Design review of a minibinder against Faecalicoccus YoeB

The starting design is an 86-residue minibinder with four helices, which sits mainly against a long loop of the endoribonuclease YoeB from Faecalicoccus. All structures and outcomes here are computed predictions, not measurements.

Target sequence: MTRDLIKNAENEDFKDMRRYESDTEFVYEIYFSKTALEGLKQLEKLNLINQARDLLELIQKDPFAQPPQYNKLVGNLDGFYSHRINIHHRLIYKVYEEEKKIKVLQL

Starting design: SEKLKKKRLKQIKKILKKGMKYYVKEKKIKLSKKEQKKIIKKIYKELKKAIYSGDENAEEILKGSDERLKEFVFDQVLLGLSPILN

Predicted structure:
């Protein structure tokens, strides 16, 4: 029984996800879950899209770069990473190192 | 050390309560105090397990600043509430 949007997003197939299109050089291809795309629309309305884009460009080149600092989550959320956009908003993602892909699960 | 783990677990318990209070208010979540305590207990149990398992992330939590611990625990609360925020 799937209990939350994050786990549903994790299970989405890459072929059904939207790719992040960037003009910069990158190491990892970024894919957005359905929930993450909805979050992008909200961030745009809140005038926070630039902060989100800065983080996406960062993790696209190196998902483990610091600064800014990320949190690697534990327990039921093991394997997920969190970057802070502001006090209310987070970039939640999972790194697929072998495929060189990142799933953005929630924004 | 066992002393450090016990100290961090006491801090985590306090921070979990603060994070729950903050996000319940901020996200206007309708949860009884009983339900909030149940979620806090679940998250606490998961964090304690990670700390005692020797998990690499747990080491970073143990050795990190109080501010880093607070942000980490707040993220765990926010994302632990994700099923309710739908």

Helix 4 supplies much of the interface. Its Arg68 and Gln76 hydrogen-bond along the target loop, its Asp75 forms a salt bridge with target Arg90, and its Leu79 rests on a hydrophobic patch. Binder Glu46 and Asn57 reach the same loop from helices 2 and 3, while helix 1 meets target Ile87 and His88. Each candidate is made from the best design so far and compared with it.

1. A50L + Q76M is a poorer predicted binder. Binder Ala50 originally touches target Val74, whose backbone hydrogen-bonds to binder Gln76. Leucine may crowd that spot, and methionine lacks glutamine's amide, but the candidate has no reliable pose to check either idea against.

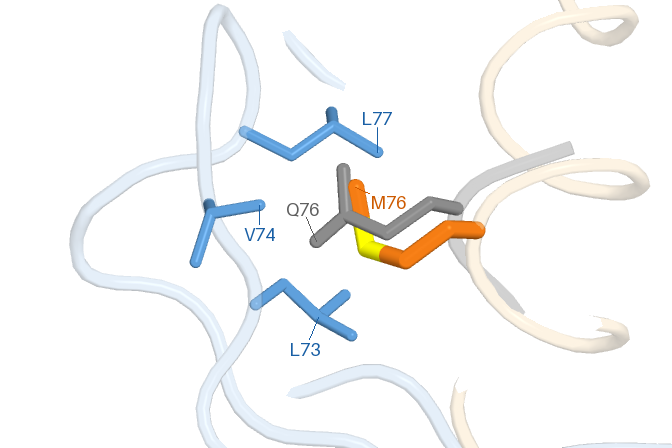
Q76M beside target Leu73, Val74 and Leu77, with the old side chain gray, the new one orange and target residues blue. Here and below, any dashes link polar atoms that lie close in one sampled model; only those that persist from model to model count as bonds in the text.

2. K42R + R68K is predicted to destabilize the complex, and its placement is uncertain. Binder Lys42 has no steady target contact, whereas Arg68 hydrogen-bonds to target Gln69 and the Tyr70 backbone. Lysine keeps the charge but probably cannot reproduce the bonding of arginine's broad guanidinium group.

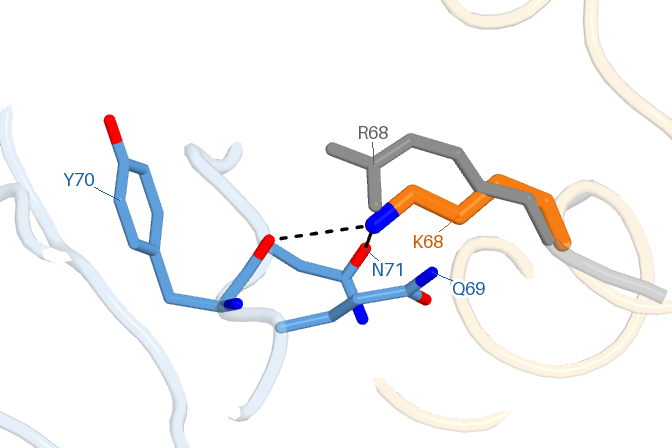
R68K near target Gln69, Tyr70 and Asn71.

3. N57F + E71D is a far better predicted binder, and both replacements carry forward. Binder position 57 trades a hydrogen bond to the target Leu73 backbone for a ring lying across Tyr70, Asn71 and Lys72. On helix 4, Asp71 hydrogen-bonds to target Gln69 and Asn71, where glutamate made only marginal contact. The pose shifts, and binder Asp55 moves away from the like-charged target Asp78 and pairs with Lys72. Either replacement could drive the gain.

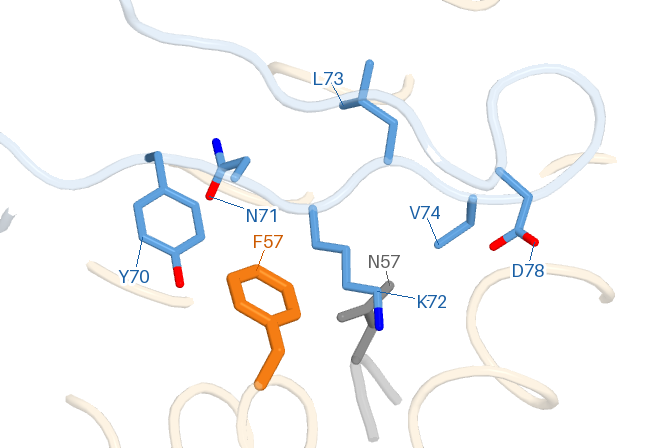
N57F along the target loop from Tyr70 to Val74.

4. F72Y + D75S is predicted to destabilize the complex greatly, leaving no dependable pose. Binder Phe72 rests on target Asn71, while binder Asp75 links target Asn71, Ser82 and Arg90. Short, neutral serine probably cannot sustain that network.

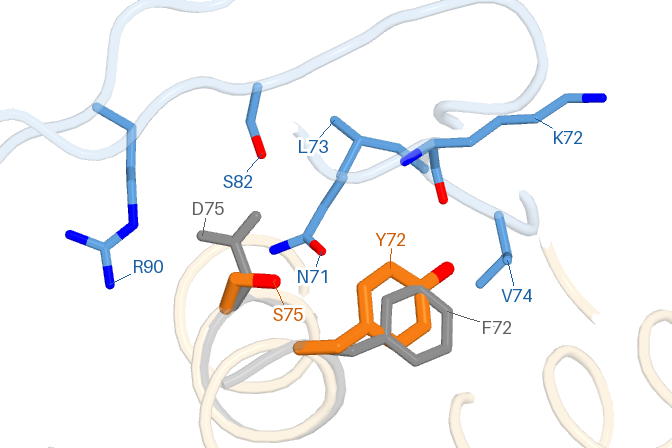
F72Y + D75S laid onto the earlier pose, near target Asn71, Ser82 and Arg90.

5. I39L + F72Y gives a better predicted binder, and both are kept. Binder position 39, in helix 2, has no steady target contact before or after. Tyr72 preserves the ring's contact with target Asn71, and binder Gln76 gains packing and a backbone hydrogen bond at target Val74, so the benefit may be indirect. Tolerance of tyrosine here points to D75S as the problem in candidate 4.

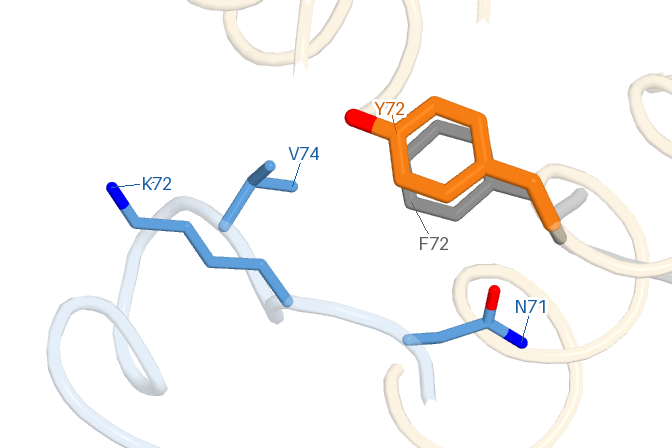
F72Y beside target Asn71, Lys72 and Val74.

6. With E46Y + L79K, the design is a far poorer predicted binder and cannot be placed reliably. Binder Glu46 lies against target Val74 and Gly75, where tyrosine may be too bulky. Binder Leu79 covers target Leu73, Leu77 and Ile92, a nonpolar surface likely to disfavor lysine's charge.

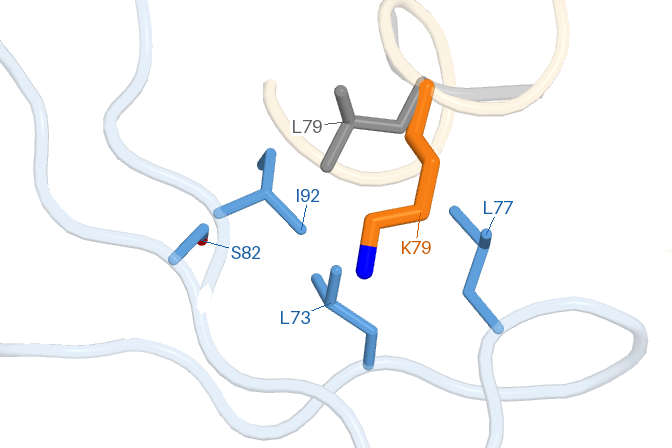
L79K laid onto the earlier pose, among target Leu73, Leu77 and Ile92.

7. E46I + R68E is predicted to destabilize the complex severely, and its contacts are uncertain. Unlike binder Arg68, glutamate cannot donate hydrogen bonds to the target's Gln69 to Asn71 stretch. A branched isoleucine at binder position 46 may also fit poorly beside target Gly75.

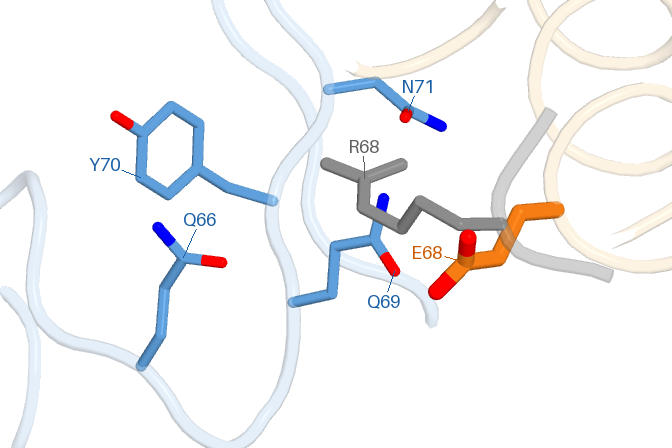
R68E near target Gln69, Tyr70 and Asn71.

8. E26Q + P83L leaves predicted binding about unchanged and is not kept. Binder Gln26 bonds to the backbone of target His88, where glutamate engaged the side chain, and binder Leu83 finds target Phe80. The pose shifts, costing binder Glu46 its packing and Asp55 its salt bridge, so gains and losses may cancel.

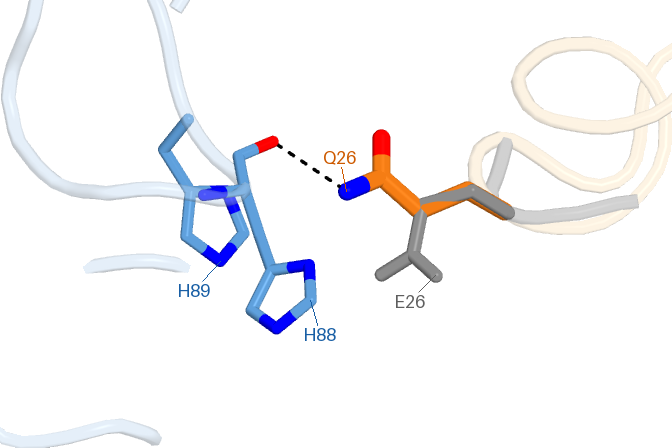
E26Q beside target His88 and His89, with the old binder laid onto the new pose.

9. K27Y + D75Q is a much poorer predicted binder. In helix 1, Tyr27 gains a hydrogen bond to target His88. Binder Gln75 still hydrogen-bonds to target Ser82 and Arg90 but forms no salt bridge, and its neighbor Gln76 loses contacts with the target loop. The missing charge is a plausible cause.

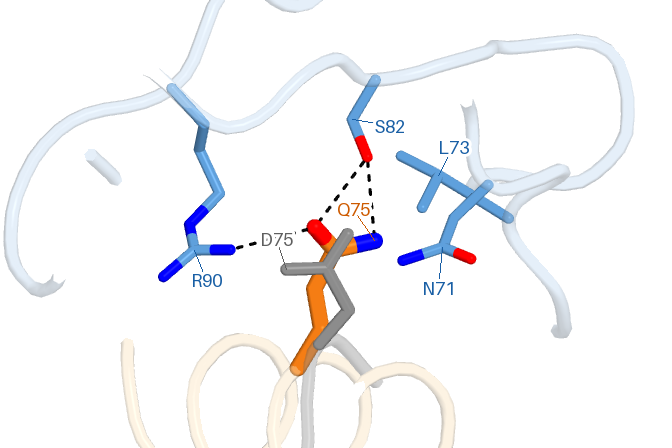
D75Q among target Asn71, Ser82 and Arg90.

10. K42N + D75N is predicted to destabilize the complex sharply, and no trustworthy pose emerges. Binder Lys42 only grazes target Asn76, so suspicion falls on D75N. Asparagine is nearly aspartate's shape, which suggests that the charge facing target Arg90 matters.

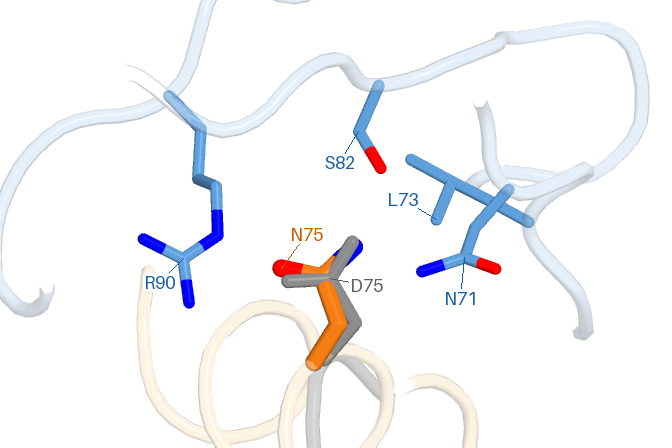
D75N laid onto the earlier pose, near target Asn71, Ser82 and Arg90.

11. K42Y + R68Y yields a far poorer predicted binder with no settled placement. Binder Lys42 is peripheral, but Arg68 bonds to target Gln69, Asn71 and the Tyr70 backbone. A rigid ring tipped with a hydroxyl is unlikely to reach all those partners.

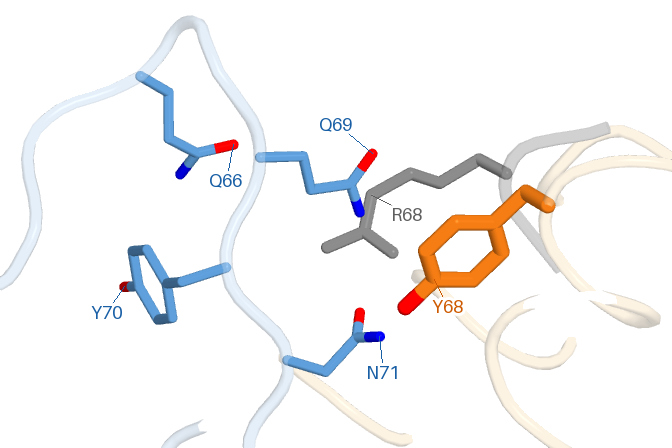
R68Y beside target Gln69, Tyr70 and Asn71.

12. Y22Q + Q76R is predicted to destabilize the complex greatly. Binder Tyr22 only brushes target Ile87, while binder Gln76 fits against target Leu73 and Val74 and bonds to the Lys72 and Val74 backbone. Arginine may be too long for that site, though the new pose is too uncertain to show it.

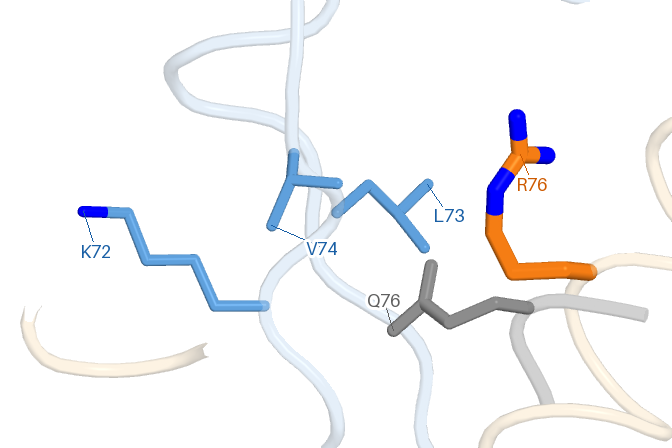
Q76R near target Lys72, Leu73 and Val74.

13. E60K + D75E makes a poorer predicted binder. In helix 3, Lys60 loses glutamate's hydrogen bond to target Gln66. Binder Glu75 keeps aspartate's partners and salt bridge, but binder Glu26 and Asp71 lose contacts. Either the lost Gln66 bond or the longer acid could be responsible.

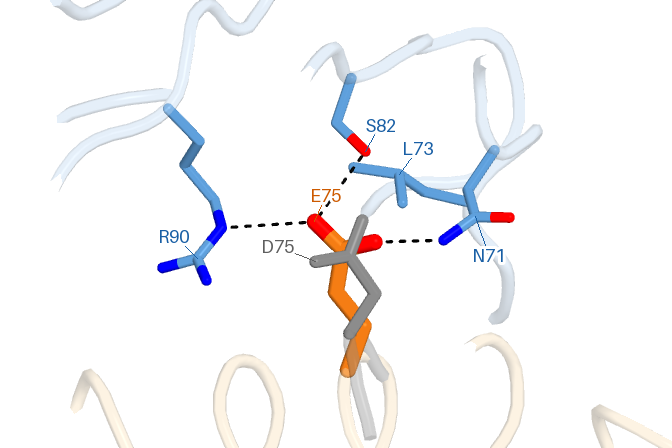
D75E among target Asn71, Ser82 and Arg90.

14. K27Y + E46D is predicted to stabilize the complex, and both carry forward. Binder Tyr27 hydrogen-bonds to target His88, which lysine scarcely reached. The shorter Asp46 still lies against target Val74 and Gly75, although binder Leu79 loses touch with target Leu77. The new bond may help, but neither replacement is tested alone. Tyr27's presence here further implicates D75Q in candidate 9.

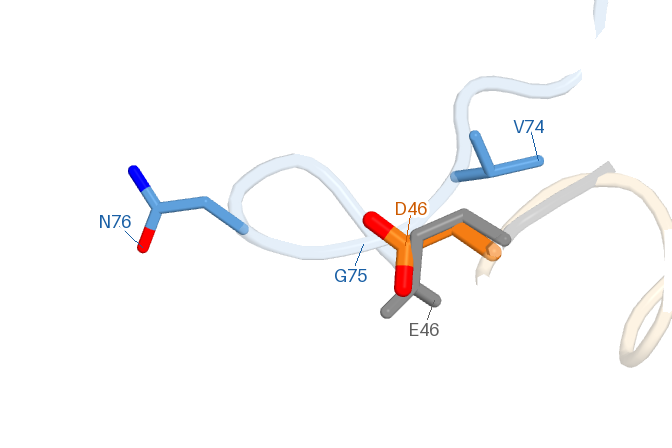
E46D beside target Val74, Gly75 and Asn76.

15. F57Y + Y72R is a far poorer predicted binder. The ring at binder position 57 leaves target Tyr70 and Asn71 and sits on Lys72 and Val74, while binder Arg72 hardly reaches target Asn71. Reduced aromatic packing around that asparagine probably contributes, as may the loss of binder Asp55's salt bridge.

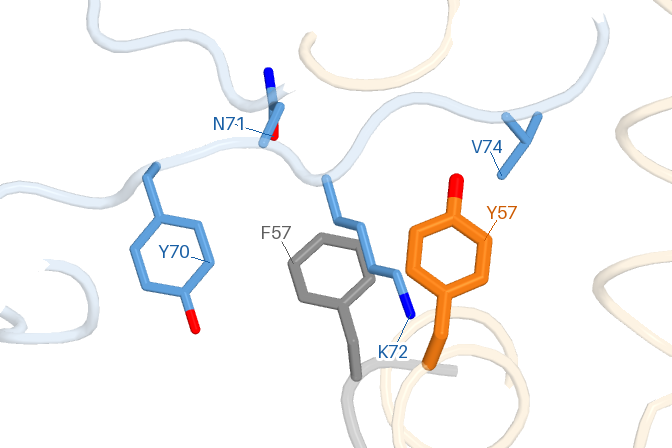
F57Y near target Tyr70, Asn71, Lys72 and Val74.

16. F57D + Q76W is predicted to destabilize the complex severely. Binder Asp57 gains a salt bridge to target Lys72 but lacks the ring's broad packing. Binder Trp76 touches target Leu73, Asn76 and Leu77 in a shifted pose, without glutamine's backbone bonds. The new contacts apparently do not make up for the old.

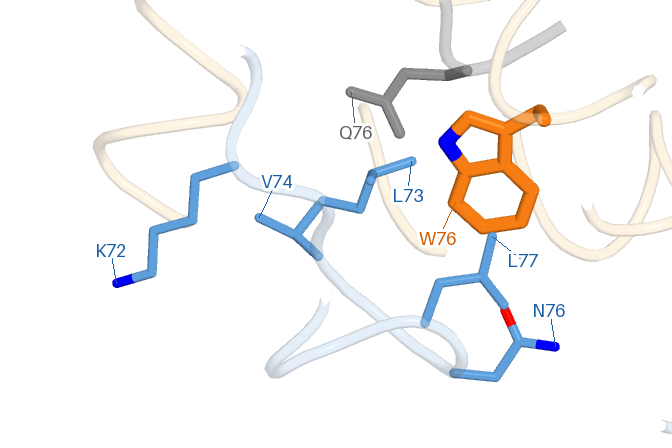
Q76W beside target Leu73, Asn76 and Leu77.

17. F57N + Q76N produces a much poorer predicted binder. Returning binder position 57 to asparagine gives up packing on target Tyr70 and Asn71. Binder Asn76 holds target Val74 but loses Leu73 and the Lys72 backbone, suggesting that its amide sits on too short a side chain.

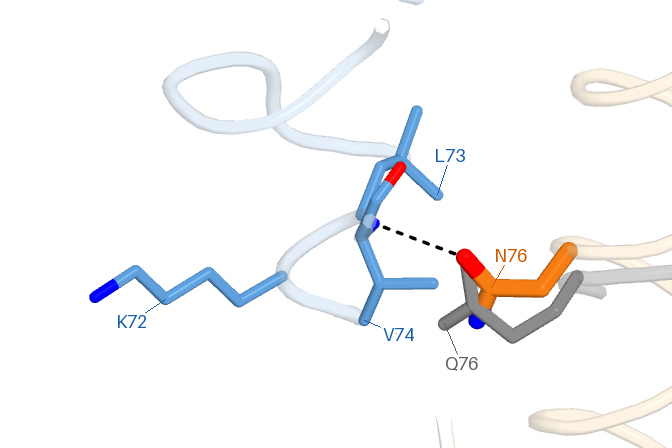
Q76N near target Lys72, Leu73 and Val74.

18. E60T + P83D is predicted to destabilize the complex. Binder Asp83, in helix 4, exchanges proline's packing on target Arg3 for a backbone hydrogen bond, and binder Thr60 has no steady contact. As in candidate 13, the bond to target Gln66 disappears, hinting that binder Glu60 is useful.

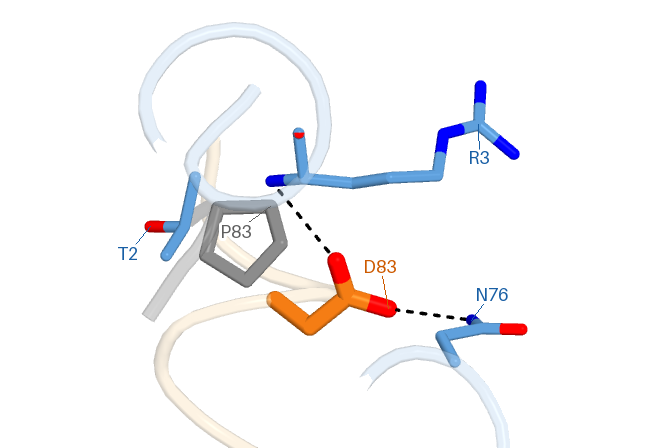
P83D beside target Thr2, Arg3 and Asn76.

19. Y72S + N86Q is a far poorer predicted binder. At the binder's tail, Gln86 retains the contact with target Leu5, whereas binder Ser72 barely reaches target Asn71. Losing the ring seems the likelier cause, and binder Glu60 and Gln76 also lose hydrogen bonds.

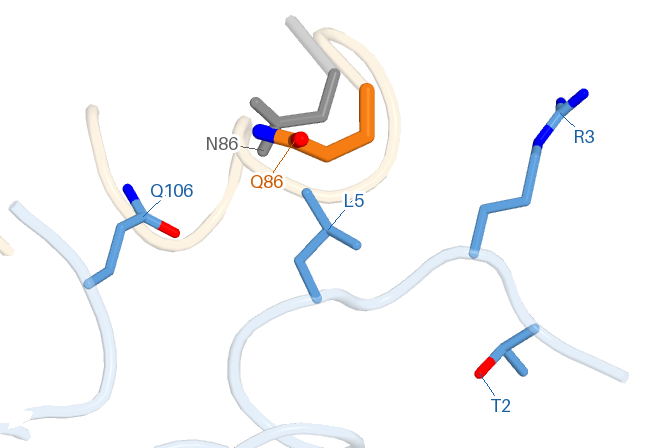
N86Q near target Arg3, Leu5 and Gln106.

The best design overall is candidate 14, which carries K27Y + I39L + E46D + N57F + E71D + F72Y. It is a far better predicted binder than the start, with a confidently modelled interface.

Final design: SEKLKKKRLKQIKKILKKGMKYYVKEYKIKLSKKEQKKLIKKIYKDLKKAIYSGDEFAEEILKGSDERLKDYVFDQVLLGLSPILN

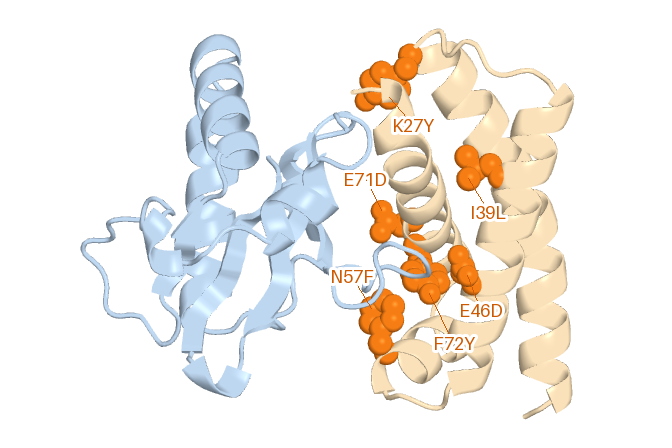
The final complex, with the target pale blue, the binder pale orange and side chains that differ from the start as orange spheres.

The predictions favor a binder that follows the target loop from Gln69 to Val74 with well-fitted polar groups and aromatic rings. On helix 4, they favor arginine at 68 to donate hydrogen bonds, aspartate at 75 to pair with target Arg90, glutamine at 76 to reach the loop backbone, and leucine at 79 to cover target Leu73 and Ile92. Around target Asn71, they favor binder Phe57, Asp71 and an aromatic ring at 72. Toward the edges, binder Tyr27 facing target His88, Glu60 facing target Gln66 and Asp46 beside target Gly75 appear suitable.

Because the replacements come in pairs, these individual preferences are inferences. The predictions argue against neutralizing binder position 75, replacing the arginine at 68, resizing 76, putting a charge at 79 or removing the rings at 57 and 72. Even a new salt bridge or a larger hydrophobic side chain appears a poor trade if it costs the close fit to the target loop.